A binder for this site on the YbjN domain-containing protein from the Terrabacteria group faced a mixed chemical problem. Nonpolar side chains lay among charged and polar ones on a helical surface, beside a loop with exposed backbone groups. Covering the first kind risked depriving the others of water without supplying new partners.

Target sequence: MCPISAPESKRLAIAEFITRANYGMMIGNFELDFSDGEIRYKTGIDVEGDKLTSALINHLVYANLTMMDEYLPGIRAVIENNVFPQDAIAQIEQ

Starting nanobody: QVQLQESGGGLVQAGGSLTLSCAVSGLTDSVLYTGWFRQAPGKEREFVAAIIEINGNTYYTDSVKGRFTISRDNAKNTVFLQMNSLKPEDTAVYYCAASNRAVKTHLFTPSRYDYWGQGTQVTVSS

Folding the sequences together gives this model.
Amino acid sequence: MCPISAPESKRLAIAEFITRANYGMMIGNFELDFSDGEIRYKTGIDVEGDKLTSALINHLVYANLTMMDEYLPGIRAVIENNVFPQDAIAQIEQ
Amino acid sequence: QVQLQESGGGLVQAGGSLTLSCAVSGLTDSVLYTGWFRQAPGKEREFVAAIIEINGNTYYTDSVKGRFTISRDNAKNTVFLQMNSLKPEDTAVYYCAASNRAVKTHLFTPSRYDYWGQGTQVTVSS
């Protein structure tokens, strides 16, 4: 769960930001709820074909935290500092 | 903190095979992906292969596709690089590396890996 939400005036900009972030992601993706501006990162695997172990759960938790920590500065830049989504992504992914 | 220890390097004839091992210890649940890099004399460290911890997906640089296989033994926290059909151009110090960073298609960038082993020499003679 992202600690900040997108105000209505920034939801389209955040939608562009997370679309750019999601493209090419190796695990999981960001989601935006347009109704309230909630931003979250979801990781998941197909557990019907695999074993769900405590080690796998731990890796999913760490992945969730790590992805949010890496991209949160870009989310703040778009919401709080009016940085264009493309520029915010370039700063994160360089 | 994560520690990495490579083993399995050595001298081998062209066309031969070697298996490198990387023992991963410490805070291993924080590792999201593990990779192999190599550095020939006078060259920059280059990406060889990576494996994503949670889904098992693997990635290879073009020059080793079909010849090298990265794999993992979850029970022992060990990552392997099986190297077949070795060529003199494969001669290098091979490094195991681990990351807890979020990355996309840039796994081949050494700057994304925070933990490194000491390296193991692979020498392929003609």

All structures and changes in binding described here came from computational prediction, not from measurement. Residues are numbered sequentially along each chain, with no antibody numbering scheme.

In the starting model, the binder's CDR1 lay along the target's helix from Asn58 to Thr66, CDR2 met target Met26, Ile27 and His59, and CDR3 reached target Glu70, Glu93 and the backbone around Tyr23. Each candidate was built from the incumbent, the best design so far, and compared with it.

The first candidate, E53W/I54L/Y113V, was predicted to bind more tightly and became the incumbent. In CDR2, Trp53 lay against target His59 as the glutamate had, but offered a broad, uncharged ring. Leu54 kept target His59 and Leu60 and exchanged Ile27 and Leu56 for Ile45. Binder position 113 made no lasting contact, so the CDR2 changes were the likelier cause, though neither was tested alone.

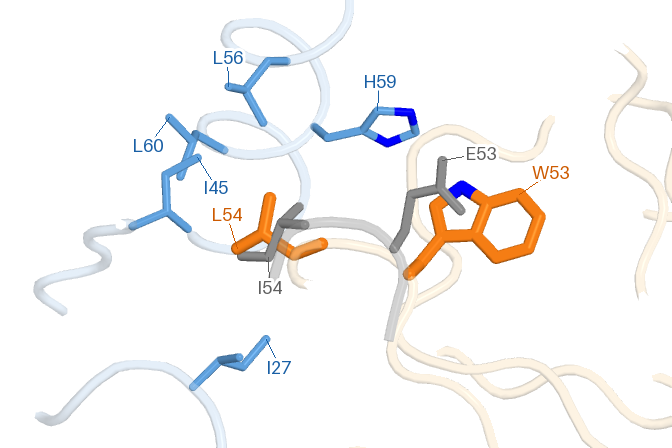
I54L and E53W near target Ile27, Ile45, His59 and Leu60, with old side chains gray, new ones orange and target residues blue. These views use one predicted model apiece and draw its polar contacts as dashes; some don't hold up in repeat predictions, and the text doesn't count them.

L54I/N100R/A102P was inferior by the score. Binder Ile54 traded target Ile45 for Ile27, and Arg100 only grazed target Thr66. In CDR3, Pro102 lost the backbone hydrogen bond that alanine had made to target Glu70, as might be expected of a residue without an amide hydrogen.

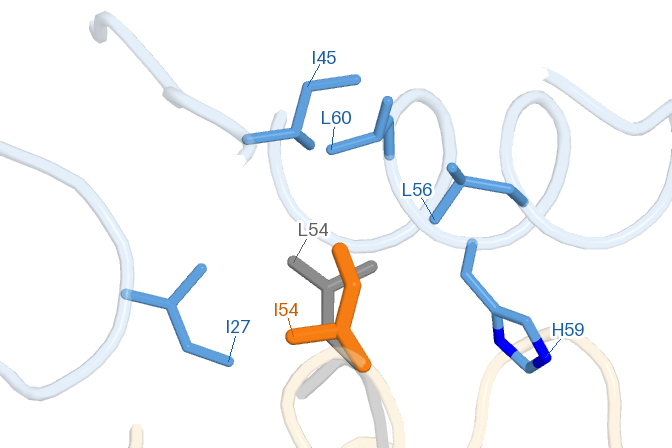
L54I beside target Ile27, Ile45, His59 and Leu60.

R101L was expected to reduce affinity. The binder's new leucine touched target Thr66 as well as Glu70, but neighbouring Ala102 lost its hydrogen bond to Glu70 and its contact with target Met67. A positive side chain probably suited this acidic spot better.

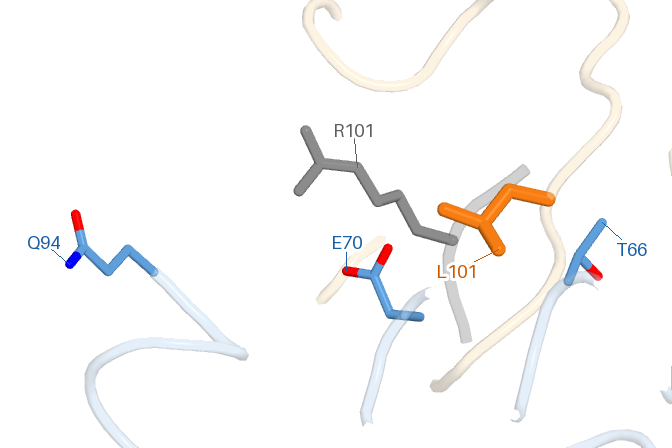
R101L with target Thr66, Glu70 and Gln94.

K104W/R112K gave a predicted loss. Binder Lys104 had donated hydrogen bonds to the target backbone at Arg20, Ala21 and Tyr23 and formed a salt bridge with Glu93. Tryptophan could not reproduce that network and settled against target Gly24 and Met26. Binder Lys112 lost the arginine's salt bridge to target Glu70, and the whole pose shifted.

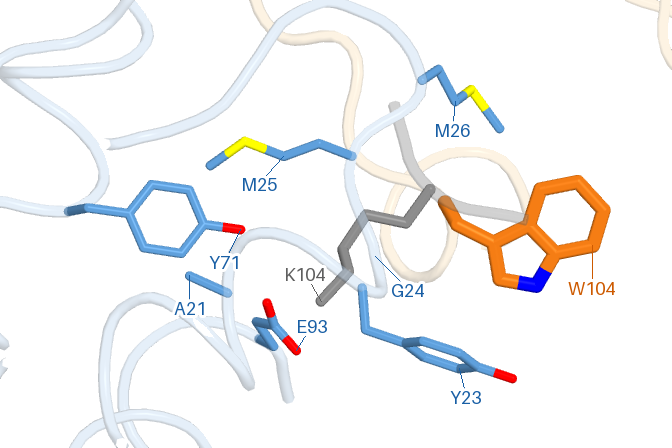
K104W near target Ala21, Tyr23, Gly24, Met26 and Glu93.

L54F/K104L/T105S was far inferior by the score. The model could not place this binder with confidence, so there were no new contacts to interpret. Removing the charged tip of binder Lys104 was a plausible cause, but the other changes could have contributed.

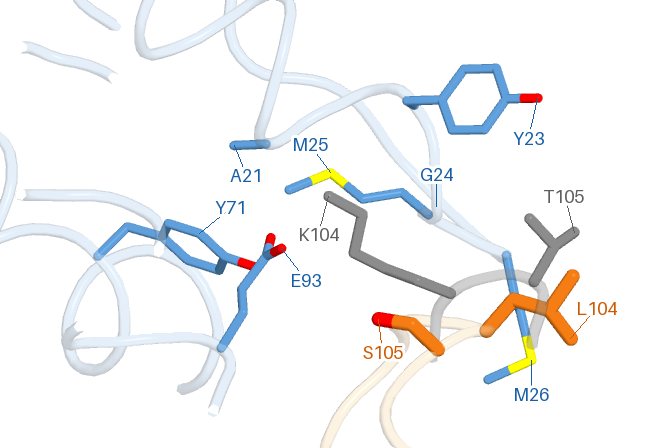
K104L and T105S with target Tyr23, Gly24, Met26 and Glu93.

L32I/Y59L/R112N was predicted to bind more weakly. In CDR1, Ile32 kept target Ala63 but exchanged Thr66 and Met67 for Ile27. Binder Leu59 scarcely reached target Met26, where the tyrosine had rested, and the short, neutral Asn112 lost the arginine's bonds to target Glu70 and Glu93.

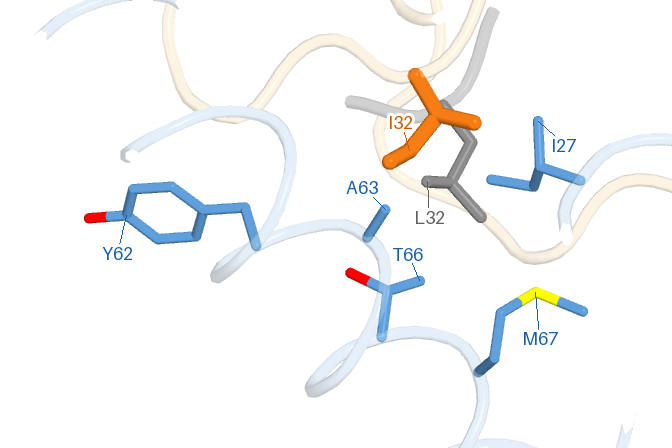
L32I among target Ile27, Ala63, Thr66 and Met67.

L32V/L54Y was also expected to reduce affinity. Binder Val32 seemed too short to cover the helix as leucine had. Tyr54 touched target Ile27 and His59 but not Ile45 or Leu60, suggesting that a ring fitted this aliphatic patch poorly.

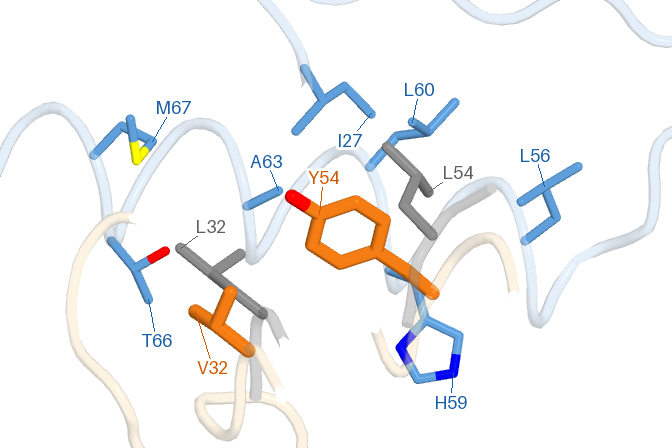
L54Y and L32V with target Ile27, His59, Leu60, Ala63 and Thr66.

D29Y/V103W was expected to enhance affinity, and both changes were carried forward. Binder Tyr29 moved from the aspartate's place at target Tyr62 to lie over Ala55, Asn58 and His59. Trp103 kept the valine's backbone hydrogen bond with target Met26, spread across Met67, Glu70 and Tyr71, and hydrogen-bonded to Tyr71. An indole offers both a large surface and a hydrogen bond donor, an apparent match for this partly polar patch.

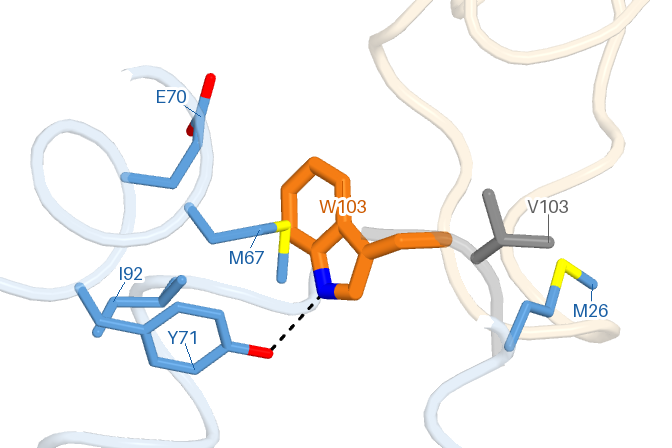
V103W with target Met26, Met67, Glu70 and Tyr71.

Y29I/I52G/N55H brought a large predicted loss and no reliable docking arrangement. In the incumbent, binder Ile52 had rested on target Met26 and Asn55 had bonded to its backbone. Disturbing both may have loosened CDR2, although the change at position 29 could not be excluded.

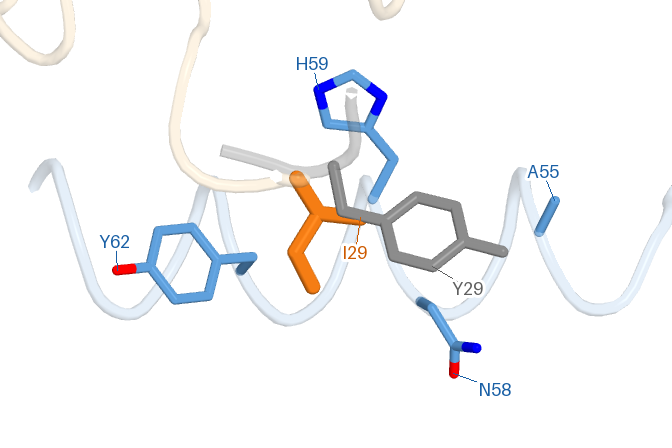
Y29I with target Ala55, Asn58, His59 and Tyr62.

Y29D/L54I was predicted to bind much more weakly. Binder Asp29 hydrogen-bonded to target Asn58, and Ile54 kept all the leucine's partners while adding target Leu56. Farther away, binder Trp103 lost its contact with target Met67 and its bond to Tyr71. The local contacts did not explain so large a drop.

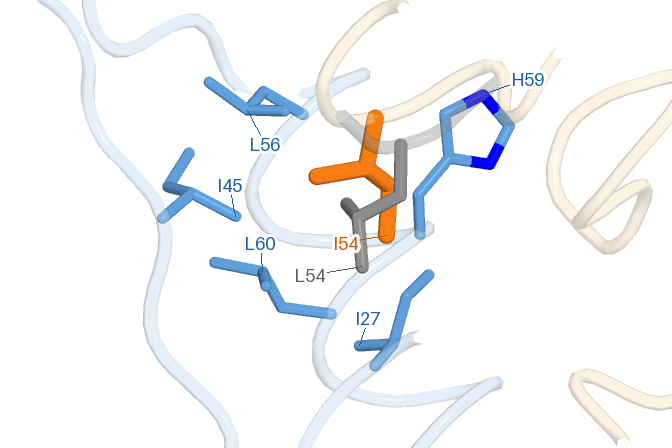
L54I amid target Ile27, Ile45, Leu56, His59 and Leu60.

T28E/N100L was far inferior by the score. Before and after, these binder positions only brushed target His59 and Thr66, respectively. Binder Leu54 lost target His59, and Arg112 swapped its bond to the target's Gln94 backbone for a salt bridge with Glu70, so any harm was probably indirect.

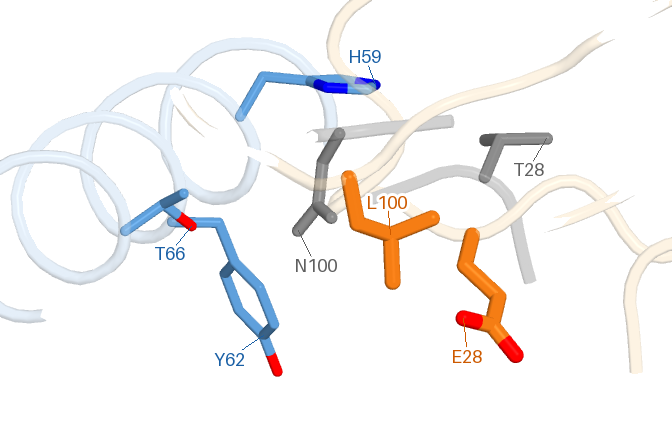
N100L and T28E near target His59, Tyr62 and Thr66.

T28I/V31D was expected to reduce affinity sharply. Both CDR1 positions lost their marginal contact with target His59. More strikingly, binder Trp103 lost its backbone bond with target Met26 and its packing against Met67 and Glu70, hinting that peripheral changes could alter how the whole nanobody sat.

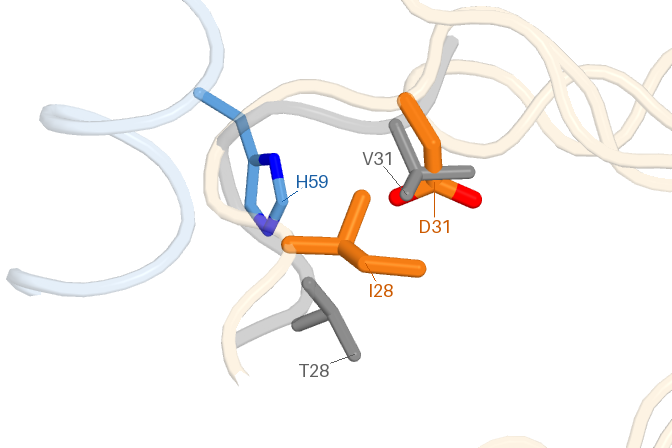
V31D and T28I near target His59.

T105P produced a predicted gain and joined the incumbent. The binder's proline lay against target Met26 as threonine had, while adjacent His106 gained a hydrogen bond to target Glu93. Proline restricts the backbone and may have steadied CDR3 in a suitable shape.

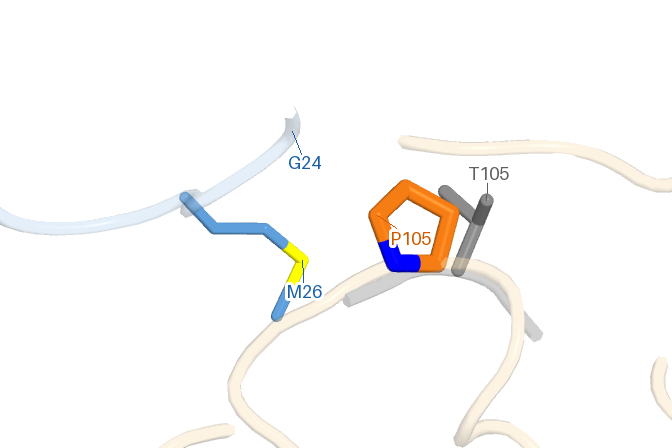
T105P beside target Gly24 and Met26.

Y29D/F108I was superior by the score and became the incumbent. Binder Asp29 gave up target Ala55 and His59 but hydrogen-bonded to Asn58 and stayed against Tyr62, while Ile108 took over the phenylalanine's contact with target Met26. Binder Thr28, Ser30 and Leu32 gained contacts along the helix, though His106 lost its new bond. Y29D had earlier accompanied a large predicted loss, so its effect depended on context or was outweighed by the accompanying change in one of the two cases.

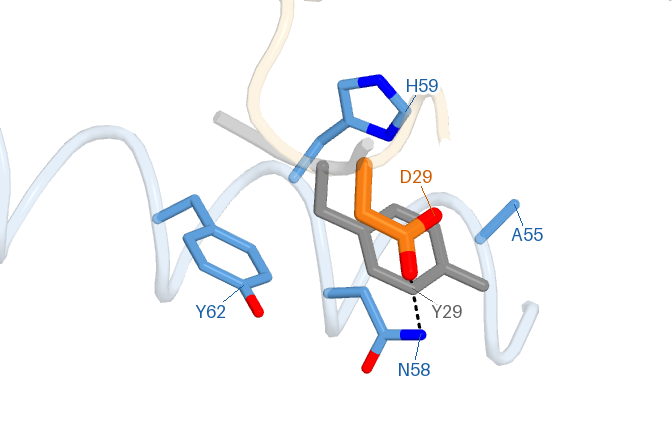
Y29D with target Ala55, Asn58, His59 and Tyr62.

L32Q/L54I led to a large predicted loss. Binder Gln32 added a hydrogen bond to the target's His59 backbone, and Ile54 retained the leucine's partners, but binder Asn55 lost its hold on target Met26 and Ile27. Isoleucine branches closer to the backbone than leucine and may have displaced that neighbour, although the glutamine could also have been responsible.

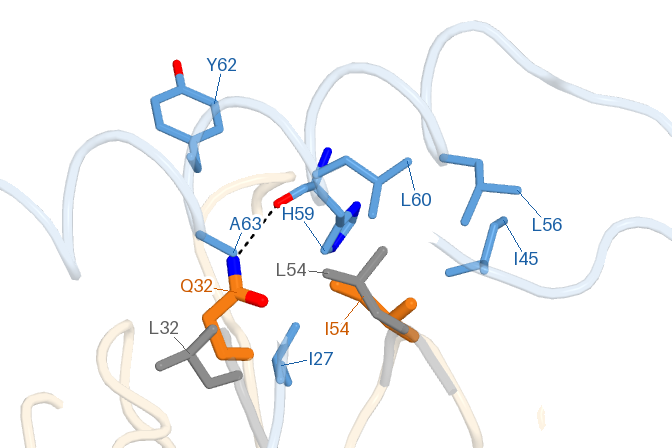
L54I and L32Q with target Ile27, Ile45, His59, Leu60 and Ala63.

L32V/L54F was predicted to bind far more weakly. Binder Val32 lost target Ala63, and Phe54, like tyrosine before it, failed to reach target Ile45 and Leu60. Binder Asp29 also lost its hydrogen bond to target Asn58.

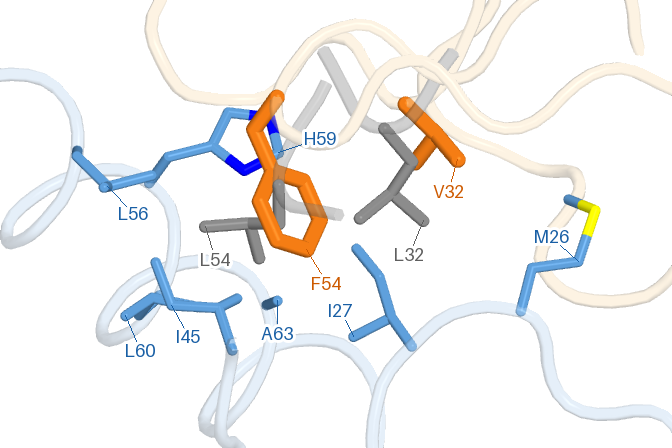
L54F and L32V with target Ile27, Ile45, His59, Leu60 and Ala63.

The single reversion W103V was expected to reduce affinity greatly, which isolated the value of the binder's tryptophan. Valine kept the backbone bond with target Met26 and still touched Met67, Glu70 and Tyr71, but could not hydrogen-bond to Tyr71. That bond and the larger buried surface probably accounted for the difference.

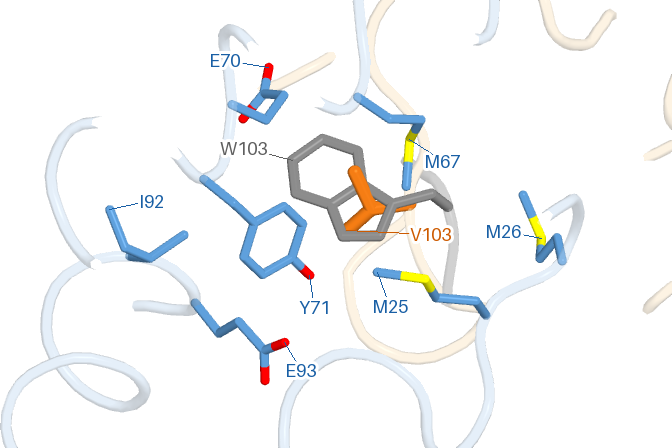
W103V with target Met26, Met67, Glu70 and Tyr71.

L54S/I108K was far inferior by the score. Binder Ser54 hardly reached the patch around target Ile27 and Ile45, and Lys108 left target Met26. Both changes put polar groups where nonpolar side chains had covered nonpolar surface, a likely reason for the result.

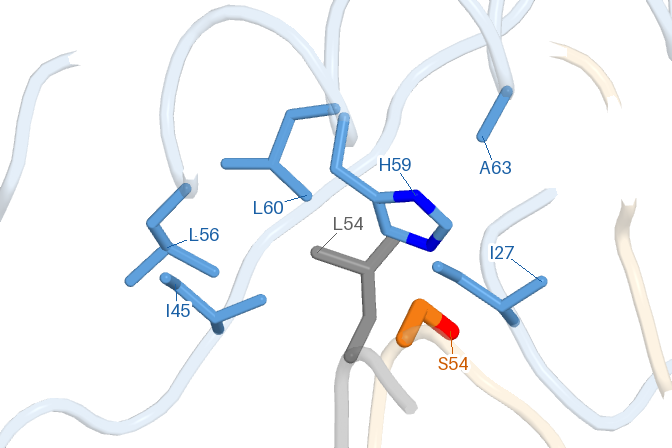
L54S near target Ile27, Ile45, His59 and Leu60.

L32W/W103H/I108M gave a large predicted loss. Binder Trp32 added contacts with target Ile27 and His59, but Met108 made only glancing contact with target Met26. Binder His103 hydrogen-bonded to target Glu70 and Tyr71, yet covered less surface and lost the backbone bond with Met26. Polar side-chain contacts thus seemed insufficient here, though the changes were not separated.

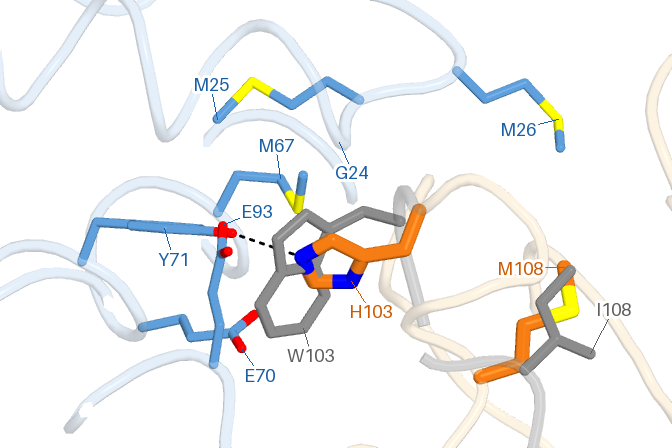
W103H and I108M with target Met26, Met67, Glu70 and Tyr71.

The best design overall carried E53W/I54L/V103W/T105P/F108I/Y113V, with position 29 back at its original aspartate. It was predicted to bind far more tightly than the starting nanobody, through a confidently modelled interface.

Final sequence: QVQLQESGGGLVQAGGSLTLSCAVSGLTDSVLYTGWFRQAPGKEREFVAAIIWLNGNTYYTDSVKGRFTISRDNAKNTVFLQMNSLKPEDTAVYYCAASNRAWKPHLITPSRVDYWGQGTQVTVSS

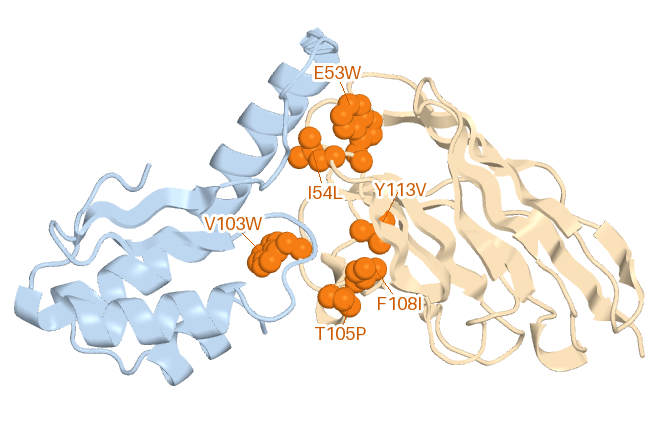
The final complex, with the target pale blue, the binder pale orange and side chains that differ from the start shown as orange spheres.

The predictions favored a binder that matched each part of this surface in both shape and polarity. In CDR3, the clearest preference was for tryptophan at 103, covering target Met67, Glu70 and Tyr71 while donating a hydrogen bond. Beside it, lysine at 104 served the target's backbone carbonyls and Glu93, and proline was preferred to threonine at 105. Arginines at 101 and 112 suited the acidic region around target Glu70 and Glu93. Target Met26 was surrounded by nonpolar surface from binder Ile52, Tyr59, Pro105 and Ile108, with its backbone held by Asn55 and Trp103.

Along the helix, the favored designs placed leucine at binder position 54 against target Ile27, Ile45 and Leu60, tryptophan at 53 against His59, and leucine at 32 against Ala63. Position 29 accommodated aspartate or tyrosine. The predictions argued against a smaller residue at 103, an uncharged one at 104, a charged one at 108, and aromatic, polar or beta-branched replacements at 32 and 54, though most of these appeared only in combination with other changes. They also counselled caution at lightly contacting positions such as binder 28, 31 and 100, where changes accompanied the loss of contacts elsewhere in the interface.